This talk follows one antibody Fv against the glycine cleavage system H protein from bacteria, a small carrier protein that shuttles intermediates during glycine breakdown. All structures and outcomes here were computed; nothing was measured at the bench.

The target sequence: MAEYLYNKTHEYLARKDGEYTVGISEFAVQELGDITFVELPAAGSEFRRGEPFATVESVKAVSEVYAPVDMAIVSVNEELAEHPELLNEDPLGNGYFAVVRVMDQSQISDLISDEDYKAMDKSGN

The starting design, VH and then VL: VH: EVQLVESGGGLVQPGGSLRLSCAASGFRFNNYAMNWVRQAPGKGLEWVSYITSLGNRKYYADSVKGRFTISRDNAKNSLYLQMNSLRAEDTAVYYCARAAGKRRNSFWFDHWGQGTLVTVSS VL: DIQLTQSPSSLSASVGDRVTITCQASQDIDDYLNWYQQKPGKAPKLLIYDASTLQTGVPSRFSGSGSGTDFTFTISSLQPEDIATYYCQQFDISSLFTFGGGTKVEIK

The two are predicted to dock like this:
């Protein structure tokens, strides 16, 4: 069972079967609208927490996507790059951005639990 | 320390070409979108062009579309602006700027170079 | 395209005065408005992002407020080193980055 942890800018870190994945929440996708383009990072790239690692373009907005933790890119979701609408359809599953290695495990404790994220007031974010 | 250093400015006649460069250091250049912003003498700031971190998306102000080309070489930590068919109104100090943001449409320029002057005059 | 109109275009004030600059967007831009300071001969410096959040290291005498179309930038107590031109800036998908015309602030 995947466990989803979020930051305040609506990125998630999820763990399933010993792997970490990153993406954006259902709320973030709803705020963006219909996704038309995604630029994913190169495998092997490294990001400090808070650095942009991807760009998303929708019919009404452009957004950078920020690293929720210090992380290295293991692989990217090539299906998302080819079919950006996967982000609208399944942001927590097939719409993930990348598989990552967490470089500073202590940062995971700073992330927001799924339960707390669902209860969070997201107005103004 | 984030540093952005522009070069390649100079005097050129109308219709001519110049290529500006921006050397980046002190950060993971490959992870950031980059911009050119210009300022004509005595005038305000005008955004010119934006390129995504891997270069797969490029945006231009209407005033320069078809004449200017933004590019980057991530292996050399360098940003470029090829300026063709230059006009007198392109005379400006050209700044290299790093974009930062927080969420959708939340974008600002958190680091700027010192600028390089381009003068287009007969 | 979105236009940003700053007012006033210039002002003079005494040290210690409260200074207020406005920026009006031609369309609703939520709180996606940023403020920069540019001292003569220098590159711009970010002061405030997303209407009201101070950038790290920026003195607390600077503040911003507003949402939608009407935004205000305030210097609570003008200092000699605040002589500069101030710019607002936004981003959206249609017009991309745009800047206001600037407000030149001088000491009288």

Residues are numbered sequentially along each chain. VH did most of the work in the starting model. In CDR-H1, Arg28 formed salt bridges with target Glu46 and Glu51, while Asn31 and Tyr32 hydrogen-bonded nearby. CDR-H2 gathered around target Glu39 through Thr52, Ser53, Leu54 and Asn56, with Arg57 and Tyr59 reaching Glu57. CDR-H3 ran along the target strand from Ala61 to Tyr66, and its Arg104 paired with Glu31 on a helix. VL added only Phe91, against Val62, and Ile93, against Glu57, Lys60 and Ala61.

Each variant below carried two changes and was compared with the working design, meaning the best design so far. A variant replaced it only if it was predicted to bind better.

**Variant 1: VH N31F and F107A**

The N31F and F107A variant showed poorer predicted binding, so the starting design remained the working design. Asn31, in CDR-H1, had hydrogen-bonded to Glu51 and to the backbone of Glu46, and lay against Phe47. Phe107, in CDR-H3, had covered Val62, Ser63 and Glu64. The variant's own pose was too uncertain to read, but one change removed a polar side chain beside acids and the other removed an aromatic ring, and either loss may have hurt.

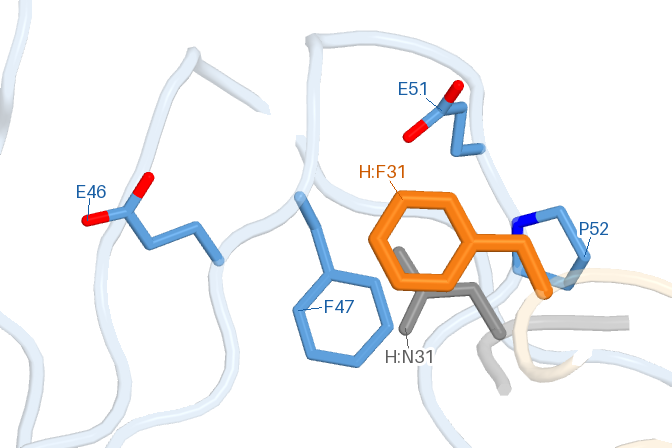
VH N31F, with the old side chain in gray, the new one in orange and target residues Glu46, Phe47, Glu51 and Pro52 in blue. Only one of the repeated predictions is pictured each time, with dashes for its possible hydrogen bonds; a bond that most other predictions lack is treated as absent in the text.

**Variant 2: VH R28H and VL F91G**

Set against the working design, the R28H and F91G variant was predicted to be inferior, and it was dropped. Arg28 had made salt bridges with Glu46 and Glu51, despite sitting near the like-charged Arg48. VL Phe91, in CDR-L3, had rested on Val62. The new contacts could not be modelled with confidence. A plausible reading is that histidine, mostly uncharged at neutral pH, answered the two acids less well, while glycine left Val62 without a side chain to meet it.

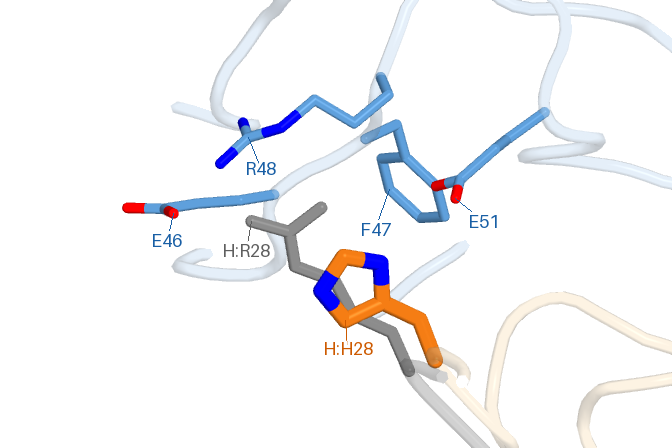
VH R28H beside target residues Glu46, Phe47, Arg48 and Glu51.

**Variant 3: VH Y32F and L54I**

Mutant: Y32F and L54I; predicted classification: affinity-reducing. The working design was kept. Tyr32 had hydrogen-bonded to Glu51 and touched Pro52, and phenylalanine has no hydroxyl with which to keep that bond. Leu54, in CDR-H2, had lain against Glu39 and Pro41, with its backbone also bonded to Glu39. Isoleucine is just as greasy but differently shaped. With no reliable pose for the variant, the lost hydroxyl was only a likely contributor.

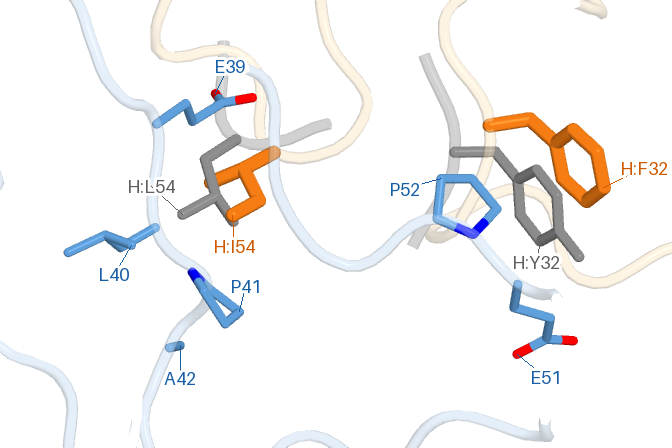
VH Y32F and L54I, with target residues Glu39, Leu40, Pro41, Ala42, Glu51 and Pro52.

**Variant 4: VH R28N and N105W**

The R28N and N105W variant showed poorer predicted binding and was not carried forward. Asparagine at 28 is polar but uncharged, so it could not replace the salt bridges to Glu46 and Glu51. Asn105, in CDR-H3, had bonded to Val62 through both its side chain and its backbone while resting on Ala61. Tryptophan is far bulkier, and may have been hard to fit there. The pose was unclear, so the two effects could not be separated.

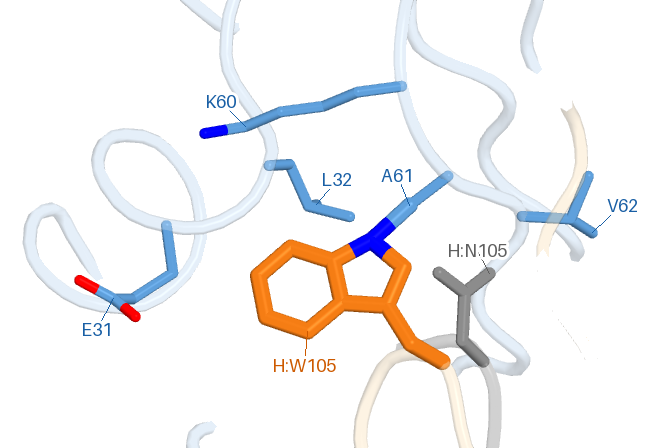
VH N105W, with target residues Glu31, Leu32, Lys60, Ala61 and Val62.

**Variant 5: VH L54P and K102L**

Against the working design, the L54P and K102L variant was predicted to be inferior, so the starting design still stood. Leu54's backbone had hydrogen-bonded to Glu39, and proline lacks the backbone N–H that such a bond can need. Lys102 had met Tyr66 through its backbone alone, so the contacts gave no clear reason for its side chain to matter. Proline's effect on the loop was the likelier problem, though the new pose was not dependable enough to confirm it.

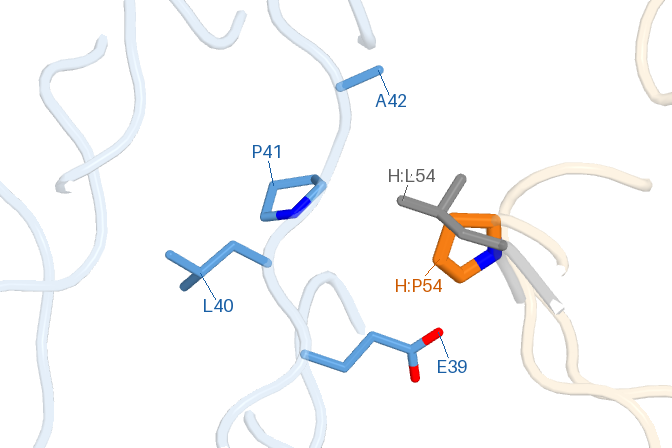
VH L54P, with target residues Glu39, Leu40, Pro41 and Ala42.

**Variant 6: VH Y32Q and R104L**

Mutant: Y32Q and R104L; predicted classification: affinity-enhancing. Both changes entered the working design. Arg104 had paired with Glu31 while lying against Leu32 and Ala61. Leu104 gave up the salt bridge but kept the packing on all three residues, along with its backbone bond to Ser63. Gln32 made no lasting contact, so Tyr32's bond to Glu51 was gone. Neighboring Arg103 now reached His10, while Arg28, Asn31 and Ser53 each lost a contact. Leucine may simply have suited the greasy surface of Leu32 and Ala61 better, but the two changes were never separated.

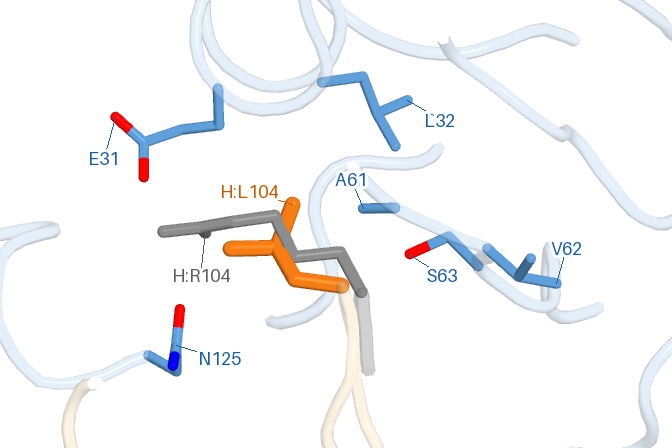
VH R104L, with target residues Glu31, Leu32, Ala61, Val62, Ser63 and Asn125.

**Variant 7: VH N31F and N105S**

The N31F and N105S variant showed much poorer predicted binding, and the working design was unchanged. Asn31 was then packing on Phe47 and bonding to Glu51. Asn105's side chain held the backbone of Lys60 and Val62, and also touched Ala61. Phenylalanine could not hydrogen-bond to Glu51 through its side chain, and serine is shorter than asparagine. Both losses probably counted, although the variant's contacts were not confidently placed.

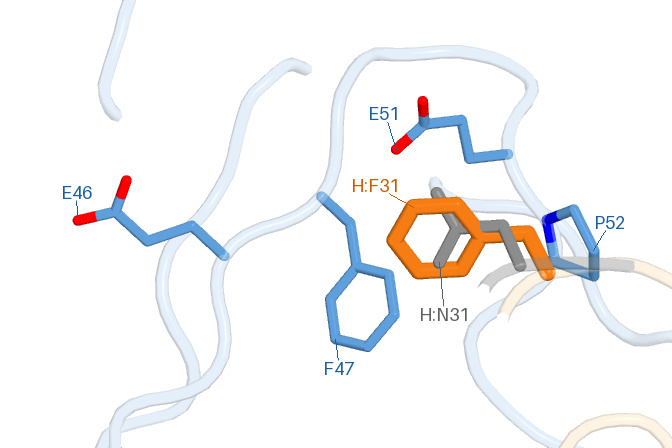
VH N31F in the updated design, with target residues Glu46, Phe47, Glu51 and Pro52.

**Variant 8: VH L54K and R103A**

Set against the working design, the L54K and R103A variant was predicted to be far inferior, and it was set aside. Arg103 had packed on Thr9 and His10 and hydrogen-bonded to Asn125, and alanine is too short to do the same. Leu54 had covered Glu39 and Pro41. Lysine might have been expected to suit Glu39's charge, so its part in the drop was unexplained. No trustworthy pose was available to settle it.

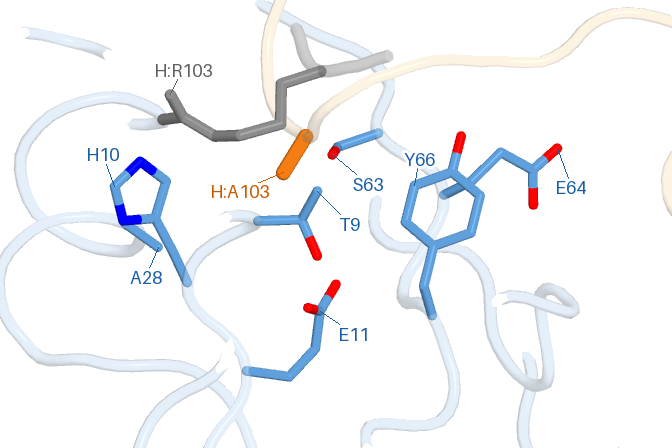
VH R103A, with target residues Thr9, His10, Glu11, Ala28, Ser63, Glu64 and Tyr66.

**Variant 9: VH L54K and N56W**

Mutant: L54K and N56W; predicted classification: strongly affinity-reducing. The working design was retained. Asn56 had bonded to Glu39 through both backbone and side chain, and had packed against it too. Tryptophan is much larger, and probably disturbed that compact arrangement. Lysine was again present at 54, so the blame could not be assigned, and the model gave no firm view of the new contacts.

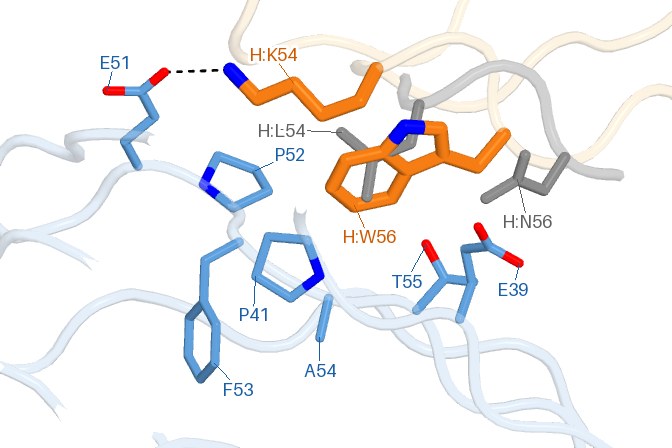
VH L54K and N56W, with target residues Glu39, Pro41, Glu51, Pro52, Phe53, Ala54 and Thr55.

**Variant 10: VH N31W and L54K**

The N31W and L54K variant showed much poorer predicted binding, leaving the working design in place. Asn31 still touched Phe47 and bonded to Glu51, and Leu54 still lay on Glu39 and Pro41. Tryptophan's bulk was a likely burden at a position where a small polar residue had fitted. Since lysine came along as well, and the pose was uncertain, that stayed an inference.

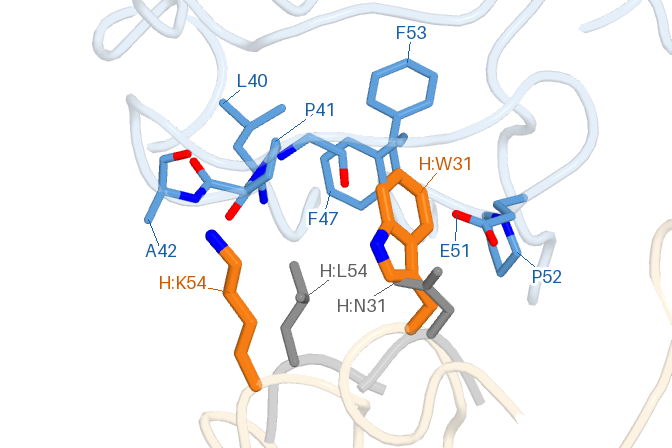
VH N31W and L54K, laid onto the earlier design's pose, with target residues Leu40, Pro41, Ala42, Glu46, Phe47, Glu51, Pro52 and Phe53.

**Variant 11: VH L54A and Y59H**

Set against the working design, the L54A and Y59H variant was predicted to be superior, and it became the new working design. Ala54 lost the packing on Pro41 but kept Glu39, and its backbone now bonded there. Ser53 also regained bonds to Glu39. His59 kept the hydrogen bond to Glu57 that Tyr59 had made. Elsewhere, Lys102 and Leu104 lost backbone bonds, and VL Ile93 no longer touched Glu57. The smaller alanine may have let the loop sit closer to Glu39, though histidine could have contributed too.

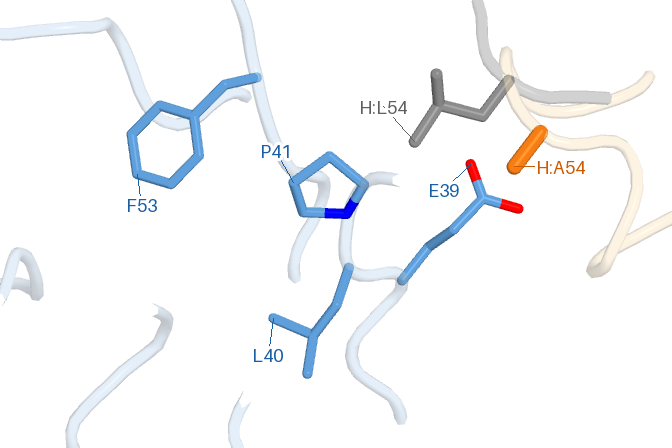
VH L54A, with target residues Glu39, Leu40, Pro41 and Phe53.

**Variant 12: VH S53F and VL I93P**

Mutant: VH S53F and VL I93P; predicted classification: affinity-enhancing. Both changes were carried forward. Ser53 had hydrogen-bonded to Glu39 through backbone and side chain. Phe53 kept the backbone bond and spread over Glu39, Leu40, Pro41 and Ala54. VL Pro93 stayed on Lys60 and added Ala61. Asn31 shifted from Phe47 and Glu51 to the backbone of Pro52. The broad greasy contact from Phe53 was the plainest gain, but the proline's share remained unknown.

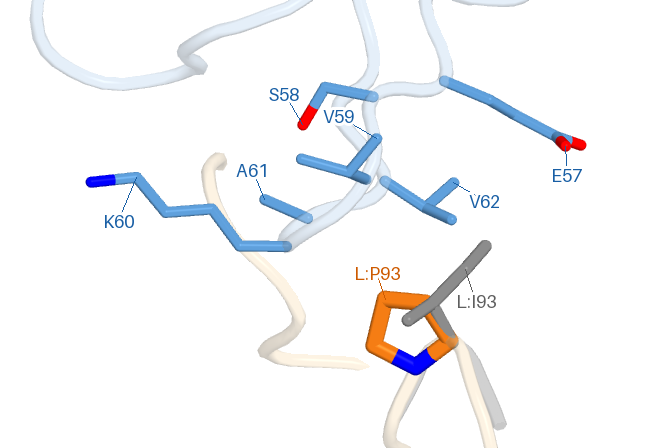
VL I93P, with target residues Glu57, Ser58, Val59, Lys60, Ala61 and Val62.

**Variant 13: VH N31T and H59Y**

The N31T and H59Y variant showed poorer predicted binding, so Asn31 and His59 stayed. Thr31 packed on Phe47 and Glu51 but lost the side-chain bond to the backbone of Pro52. Tyr59 made the same bond to Glu57 as His59. Nearby, Phe53 lost its backbone bond to Glu39 and its contact with Leu40, and Arg28 moved up against like-charged Arg48. The lost polar contacts offered a reasonable explanation, without showing which change caused them.

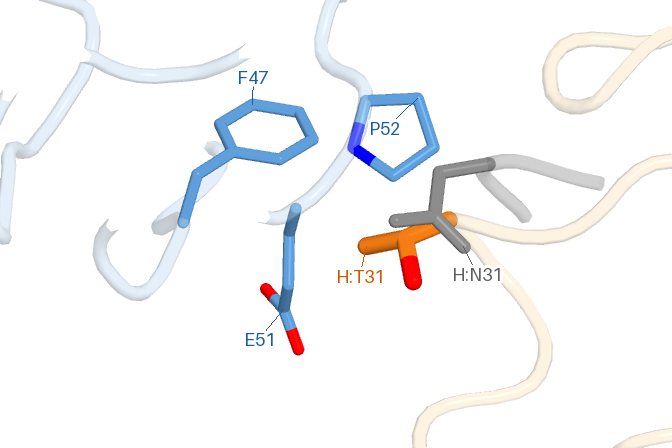
VH N31T, with target residues Phe47, Glu51 and Pro52.

**Variant 14: VH N105S and F107Q**

Against the working design, the N105S and F107Q variant was predicted to be far inferior, and it was rejected. Asn105 had bonded to the backbones of Lys60 and Val62 and touched Ala61, whereas Ser105 held nothing steadily. Phe107 had covered Val62, Ser63 and Glu64, but Gln107 only grazed Val62. Arg103 also lost Thr9 and its salt bridge with Glu31. Shorter and more polar side chains seemingly left this strand poorly covered.

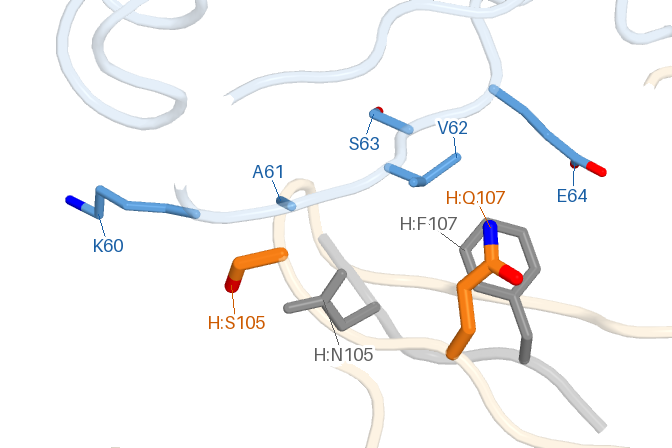
VH N105S and F107Q, with target residues Lys60, Ala61, Val62, Ser63 and Glu64.

**Variant 15: VH R28I and Y50V**

Mutant: R28I and Y50V; predicted classification: strongly affinity-reducing. The working design was untouched. Arg28 had paired with Glu51 and bonded to the backbone of Glu46, while Ile28 made only slight contact with Glu51. Tyr50, in CDR-H2, had only brushed Glu57 and Val62, and Val50 reached neither steadily. His59 lost its bond to Glu57. An uncharged, greasy side chain facing acids was probably costly, though Y50V may have added to the damage.

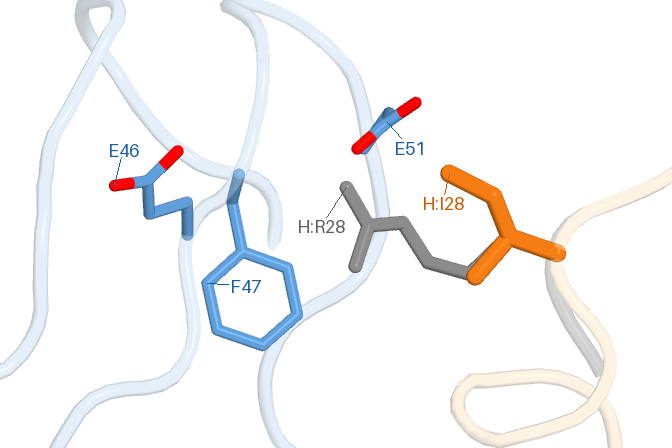
VH R28I, with target residues Glu46, Phe47 and Glu51.

**Variant 16: VH N105R and VL P93R**

The VH N105R and VL P93R variant showed better predicted binding and became the working design. VL Arg93 formed a salt bridge with Glu57, paired backbone to backbone with Lys60, and packed along Glu57 to Ala61. VH Arg105 kept Ala61 and gained a backbone bond to Ser63, but lost Asn105's bonds to Lys60 and Val62 and sat near like-charged Lys60. Leu104 now also touched His10 and Ala28. The new VL salt bridge was the likeliest source of the gain, but the pair was not split.

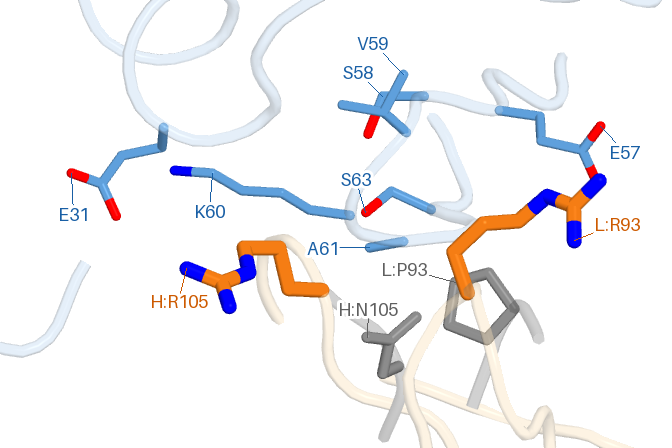
VH N105R and VL P93R, with target residues Glu31, Glu57, Ser58, Val59, Lys60, Ala61 and Ser63.

**Variant 17: VH N31G and F53Y**

Set against the working design, the N31G and F53Y variant was predicted to be far inferior, and it was not adopted. Asn31 had bonded to the backbone of Pro52, and glycine has no side chain to do so. VH Phe53 had packed on target Glu39, Pro41, Phe53 and Ala54. Tyrosine keeps the ring but adds a polar hydroxyl, which may have fitted that greasy patch less well. The new pose was not clear enough to apportion the loss.

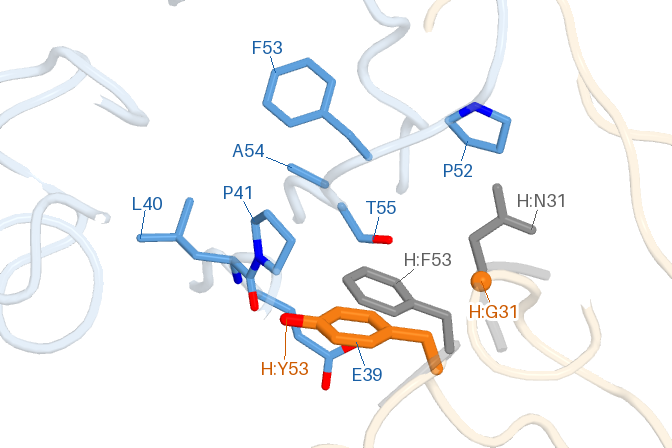
VH N31G and F53Y, laid onto the earlier design's pose, with target residues Glu39, Leu40, Pro41, Pro52, Phe53, Ala54 and Thr55.

**The best design and what this target wants**

The working design after variant 16 was the overall best, predicted to bind far better than the start: VH: EVQLVESGGGLVQPGGSLRLSCAASGFRFNNQAMNWVRQAPGKGLEWVSYITFAGNRKHYADSVKGRFTISRDNAKNSLYLQMNSLRAEDTAVYYCARAAGKRLRSFWFDHWGQGTLVTVSS VL: DIQLTQSPSSLSASVGDRVTITCQASQDIDDYLNWYQQKPGKAPKLLIYDASTLQTGVPSRFSGSGSGTDFTFTISSLQPEDIATYYCQQFDRSSLFTFGGGTKVEIK

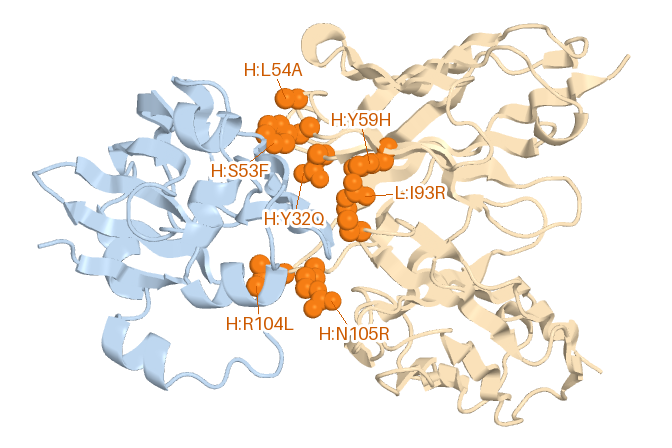
The whole final complex, target in pale blue and binder in pale orange, with side chains that differ from the start shown as orange spheres.

In CDR-H1, the predictions favored a positive charge at VH 28, facing Glu46 and Glu51: histidine, asparagine and isoleucine all came out worse, each alongside another change. They favored asparagine at 31, where phenylalanine, tryptophan, threonine and glycine all fell short, again in company. Position 32 looked more forgiving, since glutamine was accepted there without touching the target.

In CDR-H2, they favored an aromatic, greasy phenylalanine at 53, over Pro41, Phe53 and Ala54 of the target, and a small alanine at 54, close to Glu39. Lysine at 54 appeared in three strongly weakened variants and is best avoided, though it never appeared alone. Asn56 is worth keeping for its bonds to Glu39. At 59, histidine and tyrosine made the same bond to Glu57, so the preference there is unsettled.

In CDR-H3, they favored leucine at 104, against Leu32 and its neighbors, and phenylalanine at 107, on Val62. At 105, serine did badly twice and tryptophan once, while arginine came through in a better pair. In VL, arginine at 93 is favored for its reach to Glu57, and Phe91 is worth keeping on Val62.

In short, the predictions favor positive charge where this target shows acids, greasy side chains where it shows greasy surface, and compact residues where the loops run close. Because every variant carried two changes, each of these preferences would be firmer after testing the changes singly.